Changing an antibody Fv against an Actinomycetes integrase

The antibody covers a helical surface of an Actinomycetes integrase, where acidic and basic side chains lie among small nonpolar patches. All structures and outcomes here come from computer modelling, and none has been tested in the laboratory.

Target: MTNHQPDADPDATIARTAVYEYLTARSEHWRQLAIATHDGDRQAIYHAAENRLTRWREQGTLDSWVANDVLEAAKQNAAREHSEALATPVGSAVSEAAVQRVQAIRRWCRAQGYVLSDDVTEGE

Starting Fv: VH: EVKLLESGPGLVQPSQTLSLTCTVSGFSLTDYGVSWVRQPPGKGLEWIAAIWWDGIKLYNSALKSRLSINRDTSKSQVFLKMNSLQTEDTAIYFCTRVRSGFPFEYWGPGTMVTVSS VL: DIQMTQSPPSLSASLGDKVTITCQASQDISIYLAWYQQKPGKAPRQLIRYASLLSLGTPSRFSGSGSGRDFSFSISNVASEDIASYYCLQSYLLYTFGAGTKLEIK

Computed backbone of the complex, before any changes:
């Protein structure tokens, strides 16, 4: 679009938030497991997760497999929010927002040039 | 609907073992973990132990020697045992759902445990 | 183990005030901090996760900020339903709650 401003892209805002949450949660998960079990192999997995989070914060870049994992995590979160929100007064609005976040992340991944492993999602 | 419900003995004597059960519904224990948190009357919250979705167990370091956490995923139940009870272990015991990114998001109503002679 | 120092232990506010509660970690915990509200006789309710992200259903007058060791939680436009105790929770290394802050309305 001729008048698009970079900071006004709502898809990018949603996607960057989802990426940061995903990478932060992965680092949290492996750190807790590595520490709780005193396991050297899990320490290596934790450090790899931290390196991906650091790369994201410093460079804003992902491998395509990480972008696919972010999208898949968003789909799983949307399904969870749908199931859990049905018991609340605001449930349908929460469910629809979650689906729209998945679509925003998918559009952003394509715009970044990430190769999505599930092309079927384009025909939704 | 996500629900957690604690059950336990209410009154126990010092030196005995506490056994608590958290029964969950609305989610699978293979997808989410459960954590135990206690609160002595009029005091703050203290984390005790957790068992994660993949079965890994985490314990409060100060209490670890007295604790055991286990689960039966087919019955949707998580069990906490605490040995060598003292009066200082008197508290409301809560179970709560846990996953990385979503710590302690849903809580049971708690069950009171009184340790008294 | 990580210690969480929460301040103040109690605080009194008028309706409509802005109040701020702080937590300080004994080491760098990045953003792995959550805030909970607990009303008398009830289980805690999560308000904020990852230092600043509002949990589902949390009113926008609640906010959180911070990273590293120093974290703040604020309530703008305090209402009577905000009478509660508030706790921070670190989730960087195991789990540690702050000692809590009791909020009263004058």
């Amino acid at each position: 679009m001729t008048n698009h401003q970079p900071d006004a892209d709502p898809d990018a805002t949603i996607a960057r938030t989802a990426v940061y949450e995903y990478l932060t949660a992965r680092s949290e998960h492996w750190r807790q497991l590595a520490i709780a079990t005193h396991d050297g192999d899990r320490q290596a997995i934790y450090h790899a997760a931290e390196n991906r989070l650091t790369r994201w914060r410093e460079q804003g870049t992902l491998d395509s497999w990480v972008a696919n994992d972010v999208l898949e995590a968003a789909k799983q979160n949307a399904a969870r929010e749908h199931s859990e929100a049905l018991a609340t007064p605001v449930g349908s609005a929460v469910s629809e927002a979650a689906v729209q976040r998945v679509q925003a992340i998918r559009r952003w991944c394509r715009a970044q040039g990430y190769v999505l492993s599930d092309d079927v999602t384009e025909g939704e | 609907e996500v629900k957690l419900l604690e059950s336990g003995p209410g009154l126990v004597q010092p030196s005995q073992t506490l056994s608590l059960t958290c029964t969950v519904s609305g989610f699978s224990l293979t997808d989410y973990g459960v954590s135990w948190v206690r609160q002595p009357p009029g005091k703050g919250l203290e984390w005790i132990a957790a068992i994660w979705w993949d079965g890994i167990k985490l314990y409060n370091s100060a209490l670890k020697s007295r604790l055991s956490i286990n689960r039966d995923t087919s019955k949707s139940q998580v069990f906490l045992k605490m040995n060598s009870l003292q009066t200082e272990d008197t508290a409301i015991y809560f179970c709560t759902r846990v996953r990385s990114g979503f710590p302690f998001e849903y809580w049971g109503p708690g069950t009171m445990v009184t340790v008294s002679s | 183990d990580i210690q969480m120092t929460q301040s103040p232990p109690s605080l009194s506010a008028s309706l409509g005030d802005k109040v701020t509660i702080t937590c300080q970690a004994s080491q760098d915990i990045s953003i792995y901090l959550a805030w909970y509200q607990q009303k008398p006789g009830k289980a805690p309710r999560q308000l904020i996760r990852y230092a600043s992200l509002l949990s589902l259903g949390t009113p926008s007058r609640f906010s959180g900020s911070g990273s590293g060791r120093d974290f703040s939680f604020s309530i703008s436009n305090v209402a009577s339903e905000d009478i509660a105790s508030y706790y921070c929770l670190q989730s960087y290394l195991l789990y540690t709650f702050g000692a809590g802050t009791k909020l009263e309305i004058k």

Residues are numbered sequentially along each chain, not by an antibody scheme. Each candidate is compared with the reference, the best design so far, which is initially the starting Fv. Changes come in pairs, so neither one can simply take the credit or blame.

The first candidate combines light-chain Y50F and L93I, and is predicted to bind more weakly. In the reference, Y50 of CDR-L2 rests on target T24 and hydrogen bonds to target E28 and the A25 backbone, while L93 of CDR-L3 lies against target I35. Phenylalanine lacks the hydroxyl, and isoleucine branches closer to the backbone. The candidate has no reliable pose, so its new contacts are unknown.

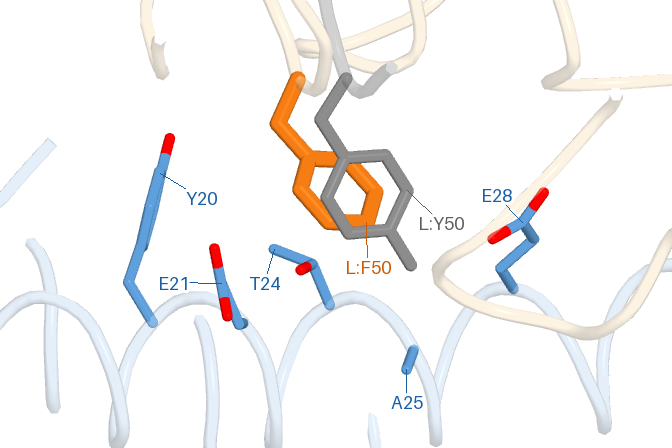
Light-chain Y50F near target Y20, E21, T24, A25 and E28, with the old side chain gray, the new one orange and target residues blue. The close-ups each come from a single predicted structure, whose polar contacts are dashed; some don't hold up in repeat predictions, and the text doesn't count them.

Heavy-chain W52I with light-chain S91Y is expected to hurt greatly. W52, in CDR-H2, spans target H29, Q32 and L33, an area isoleucine could hardly cover. S91, in CDR-L3, hydrogen bonds to target E28 and, through its backbone, to Q32, and tyrosine may crowd that spot. With the pose uncertain, both explanations are inferences.

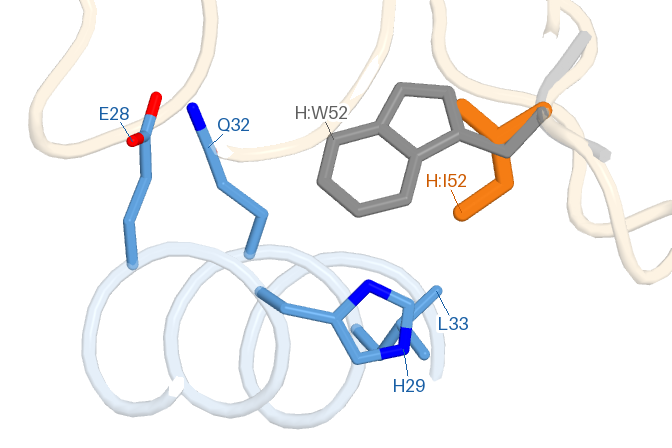
Heavy-chain W52I, laid onto the reference pose, with target E28, H29, Q32 and L33.

Pairing heavy-chain L58P and F102I gives a far inferior score. L58 of CDR-H2 touches target A36, and F102 of CDR-H3 lies against target R80. No dependable pose emerges, but proline could distort the backbone, and isoleucine lacks the flat ring that suits an arginine neighbour.

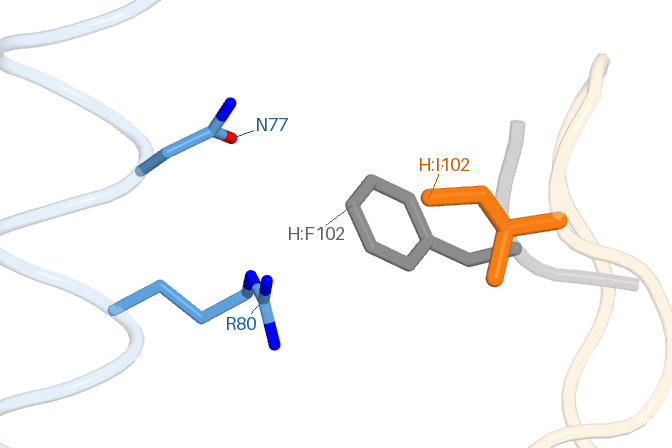
Heavy-chain F102I, overlaid on the reference pose, beside target N77 and R80.

Heavy-chain L58P, now with light-chain I31V, is predicted to bind much more weakly, again without a settled pose. I31 of CDR-L1 nestles against target Y20 and T24, and valine is one carbon shorter. Two large setbacks share the proline, which makes it a suspect.

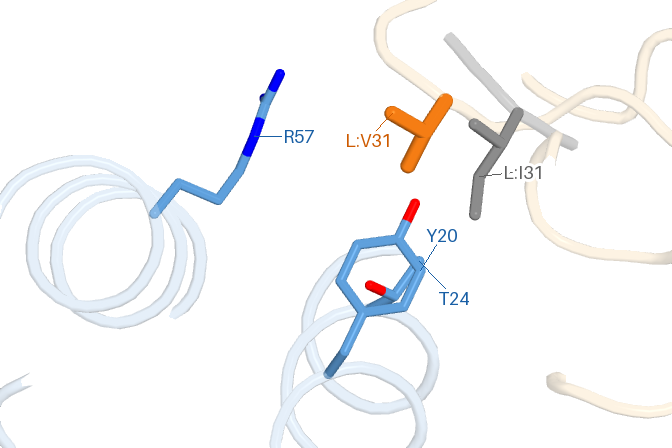
Light-chain I31V with target Y20, T24 and R57.

A candidate carrying heavy-chain S100M and light-chain S91T is far inferior by the score. S100 of CDR-H3 sits against target E28 and H29 and hydrogen bonds to the A25 backbone. Methionine is longer and has no hydroxyl, while threonine adds a methyl near the bond from S91 to target E28. Both sites may be short of room, though the model cannot place this candidate reliably.

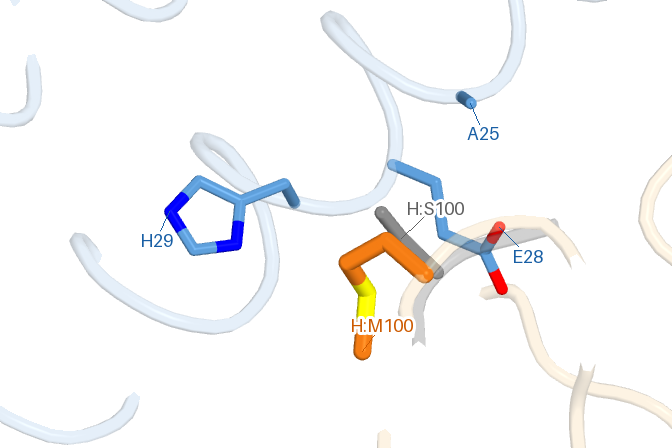
Heavy-chain S100M among target A25, E28 and H29.

Light-chain R49P and L93S together are expected to hurt badly. Proline removes the salt bridge from framework R49 to target E21, and serine offers target I35 little nonpolar surface. Either loss could matter, and the resulting pose is too uncertain to interpret.

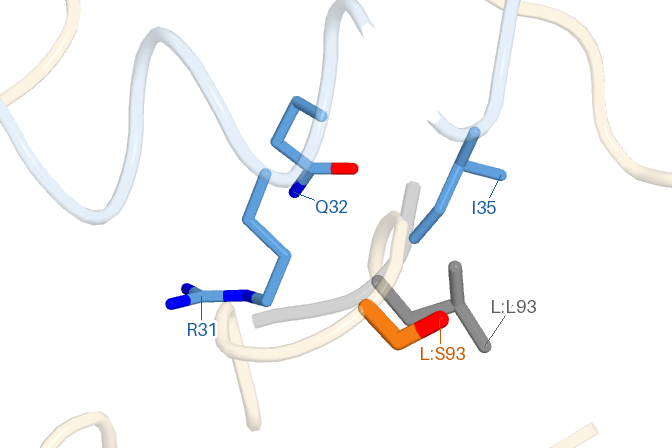
Light-chain L93S near target R31, Q32 and I35.

With heavy-chain W53L and E105Y, predicted binding is much weaker. W53 of CDR-H2 leans on target H29, and E105 of CDR-H3 only grazes target R80. The pair gives up an aromatic ring and a negative charge near an arginine, and no trustworthy pose shows what replaces them.

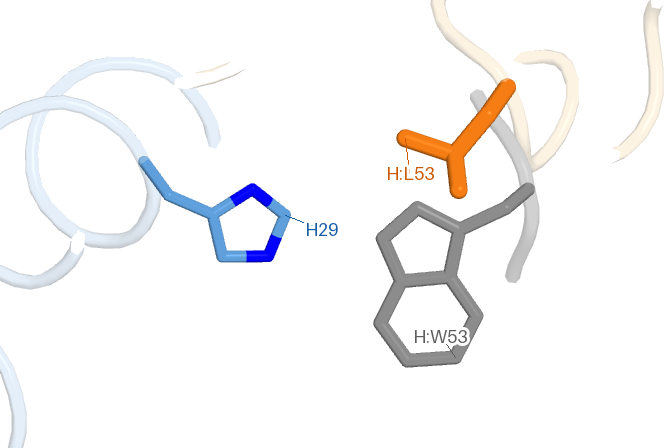
Heavy-chain W53L beside target H29.

Light-chain L94F and Y95R, both in CDR-L3, make a far inferior candidate by the score. L94 hydrogen bonds to target Q32 through its backbone, and Y95 just brushes the same residue. A bulkier ring and a new charge might disturb this loop, but the binding mode is unresolved.

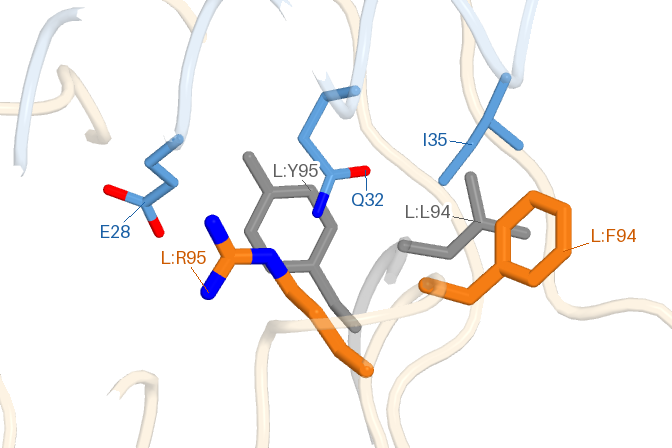
Light-chain L94F and Y95R with target E28, Q32 and I35.

Heavy-chain V34I plus light-chain I31V is expected to hurt. V34 of CDR-H1 has no lasting target contact, so any effect there is probably indirect. Valine at light-chain 31 may again fit less snugly against target Y20 and T24, although there is no firm pose to confirm it.

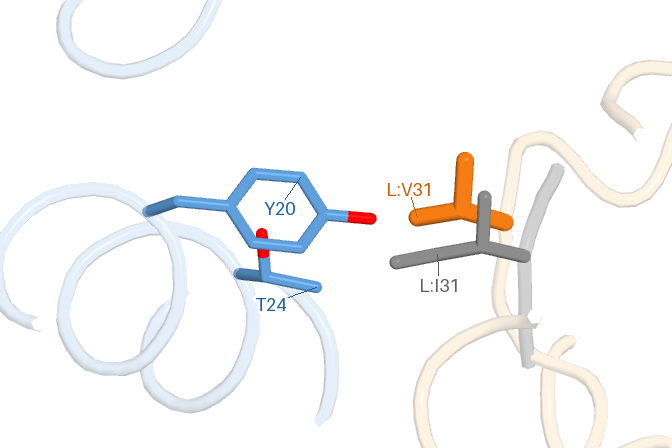
Light-chain I31V next to target Y20 and T24.

Light-chain L93I with L94G is predicted to bind more tightly. Isoleucine keeps the contact with target I35, and glycine keeps the backbone hydrogen bond to target Q32, which needs no side chain. Heavy-chain L58 now also reaches Q32, perhaps because the smaller residue lets the loops settle differently. This candidate becomes the reference.

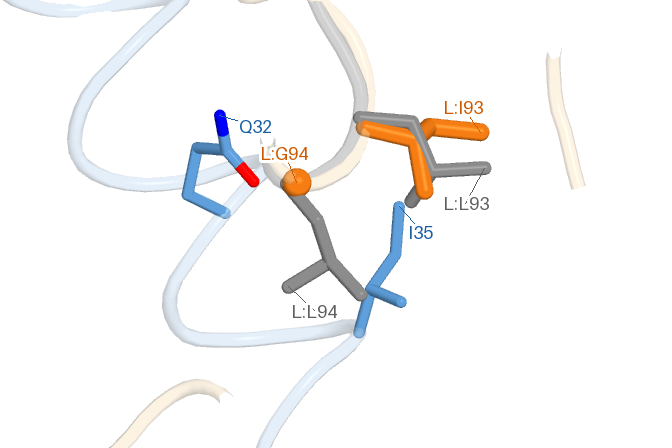
Light-chain L93I and L94G with target Q32 and I35.

Adding heavy-chain F104K and light-chain L56V gives a superior score. F104 of CDR-H3 had no consistent target contact, whereas lysine forms a salt bridge with target E84, a plausible source of the gain. The shorter valine in CDR-L2 lets go of target V94. Elsewhere in the heavy chain, G101 gains a backbone hydrogen bond to target N77, W52 loses H29 and Q32, and R99 replaces R97 as the like charge close to R80. Both changes are carried forward.

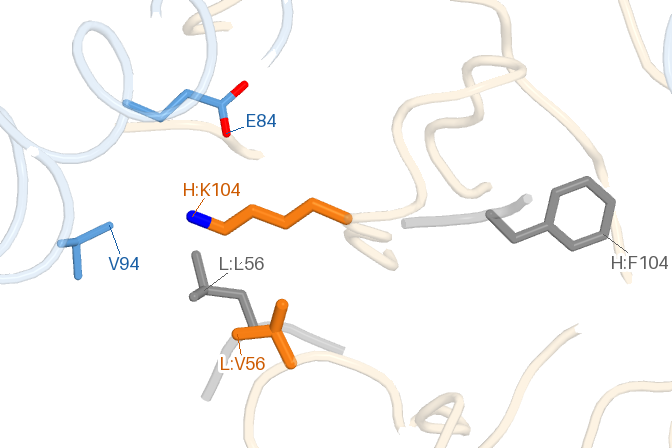
Light-chain L56V and heavy-chain F104K with target E84 and V94.

Heavy-chain P103N with light-chain S91H is predicted to bind far more weakly. Asparagine loses the faint touch of proline on target E21, while histidine keeps the hydrogen bonds to target E28 and Q32. Nearby, heavy-chain S100 loses its bond to the target A25 backbone, and W52 trades L33 for H29 and Q32. A looser CDR-H3 or crowding by histidine may be responsible.

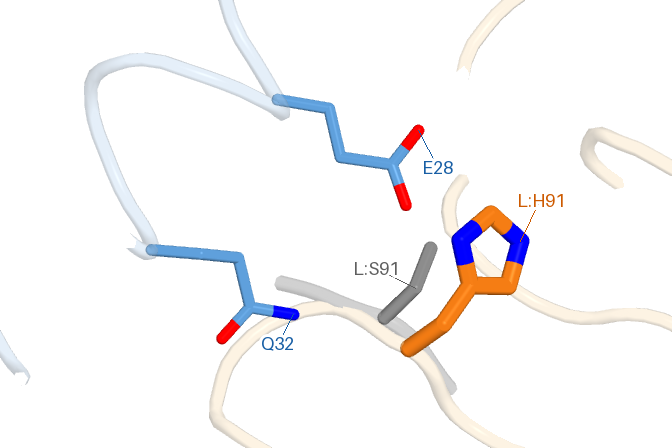
Light-chain S91H with target E28 and Q32.

The combination of light-chain R49G and Y92W is expected to hurt severely. Tryptophan in CDR-L3 preserves the packing and backbone hydrogen bond with target R31, but glycine abandons the salt bridge to target E21. The pose shifts, and heavy-chain R97 loses its salt bridge to target E84 as well. R49 may help to anchor the whole Fv.

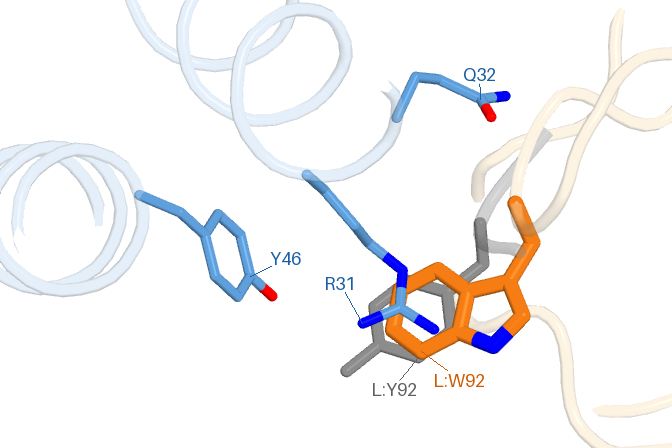
Light-chain Y92W near target R31, Q32 and Y46.

Heavy-chain D54E with light-chain Y50F is expected to help. D54 of CDR-H2 scarcely reached target L33, and the longer glutamate hydrogen bonds to target H29. F50 gives up the bond to target E28, but stays against Y20, T24, A25 and E28 and gains a backbone hydrogen bond to Y20. Heavy-chain W52 also regains target H29. Y50F appeared earlier in an inferior pair, so its value may depend on the accompanying changes. This is the new reference.

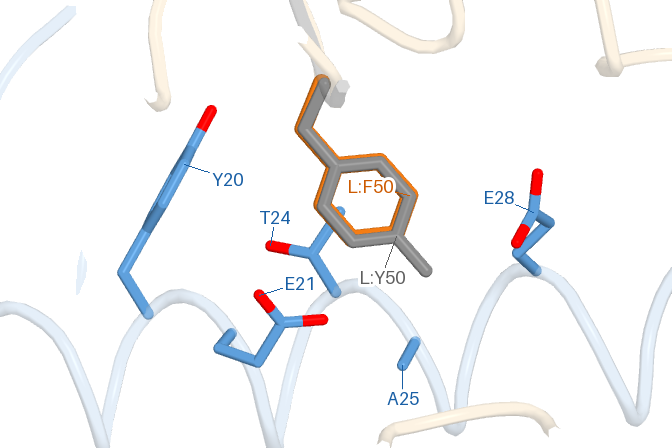
Light-chain Y50F among target Y20, E21, T24, A25 and E28.

Heavy-chain W53Y and V98I yield an inferior score. Tyrosine fails to keep the contact of tryptophan with target H29, suggesting that the larger ring is needed to reach it. Position 98 of CDR-H3 makes no regular contact before or after, and light-chain R49 loses its packing against target E21.

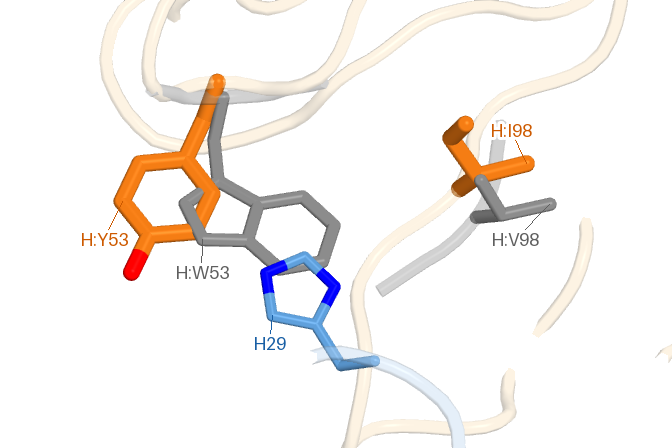
Heavy-chain W53Y and V98I with target H29.

Heavy-chain R99Q with light-chain S52E is predicted to bind much more weakly. Glutamine in CDR-H3 removes a like charge near target R80, but also the packing against it, and heavy-chain S100 and F102 lose target H29 and E81. Position 52 of CDR-L2 only skims target Y20 either way. The lost packing may outweigh any relief from repulsion, or the added glutamate may suit the acidic surface poorly.

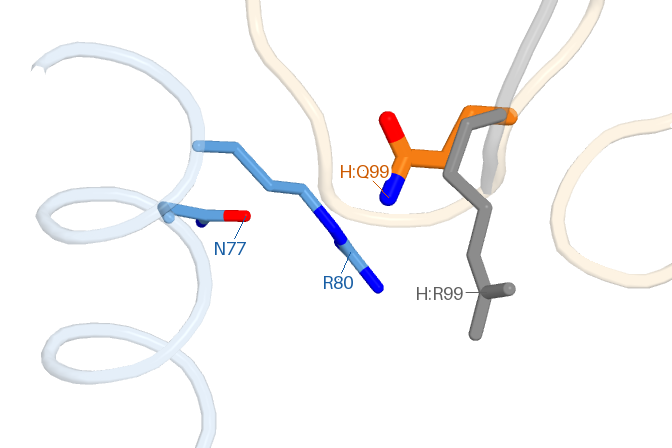
Heavy-chain R99Q beside target N77 and R80.

Heavy-chain P103G with the reversion light-chain V56L is expected to hurt. Leucine does not recover target V94, and glycine swaps a marginal contact with target E21 for one with N77. Heavy-chain S100 gains a hydrogen bond to target E28 but loses H29 and its bond to the A25 backbone, and R99 slips off R80. As with P103N, removing proline may loosen CDR-H3.

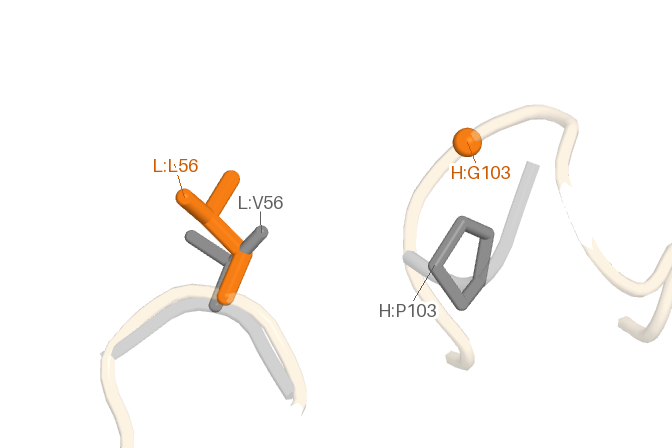
Heavy-chain P103G and light-chain V56L, with the old binder laid onto the new pose and no target residue close enough to draw.

The best design carries heavy-chain D54E and F104K and light-chain Y50F, L56V, L93I and L94G. It is far superior to the start by the score, and its interface is predicted with confidence.

Final Fv: VH: EVKLLESGPGLVQPSQTLSLTCTVSGFSLTDYGVSWVRQPPGKGLEWIAAIWWEGIKLYNSALKSRLSINRDTSKSQVFLKMNSLQTEDTAIYFCTRVRSGFPKEYWGPGTMVTVSS VL: DIQMTQSPPSLSASLGDKVTITCQASQDISIYLAWYQQKPGKAPRQLIRFASLLSVGTPSRFSGSGSGRDFSFSISNVASEDIASYYCLQSYIGYTFGAGTKLEIK

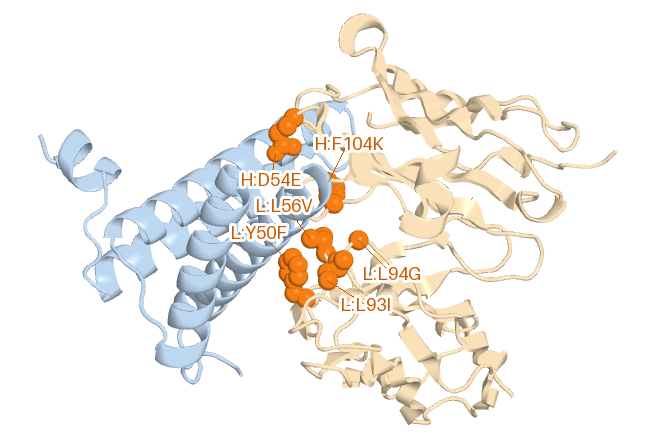
The final complex, with the target pale blue, the binder pale orange and side chains that differ from the start as orange spheres.

The predictions favor positive charges facing the target's glutamates: light-chain R49 at E21, and heavy-chain R97 and K104 at E84. They favor broad rings at heavy-chain 52 and 53 and glutamate at 54 around target H29, with heavy-chain Y32, R99 and F102 against target R80. Nonpolar side chains suit light-chain 31 and 50 over target T24, and light-chain 93 at target I35. Small residues appear to fit best around target A25, E28 and Q32, namely serine at heavy-chain 100 and light-chain 91, and glycine at light-chain 94.

With the caution that every change had a partner, the predictions argue against enlarging those serines, shrinking the tryptophans or light-chain I31, removing light-chain R49 or heavy-chain R99, putting proline at heavy-chain 58, or taking it away from heavy-chain 103.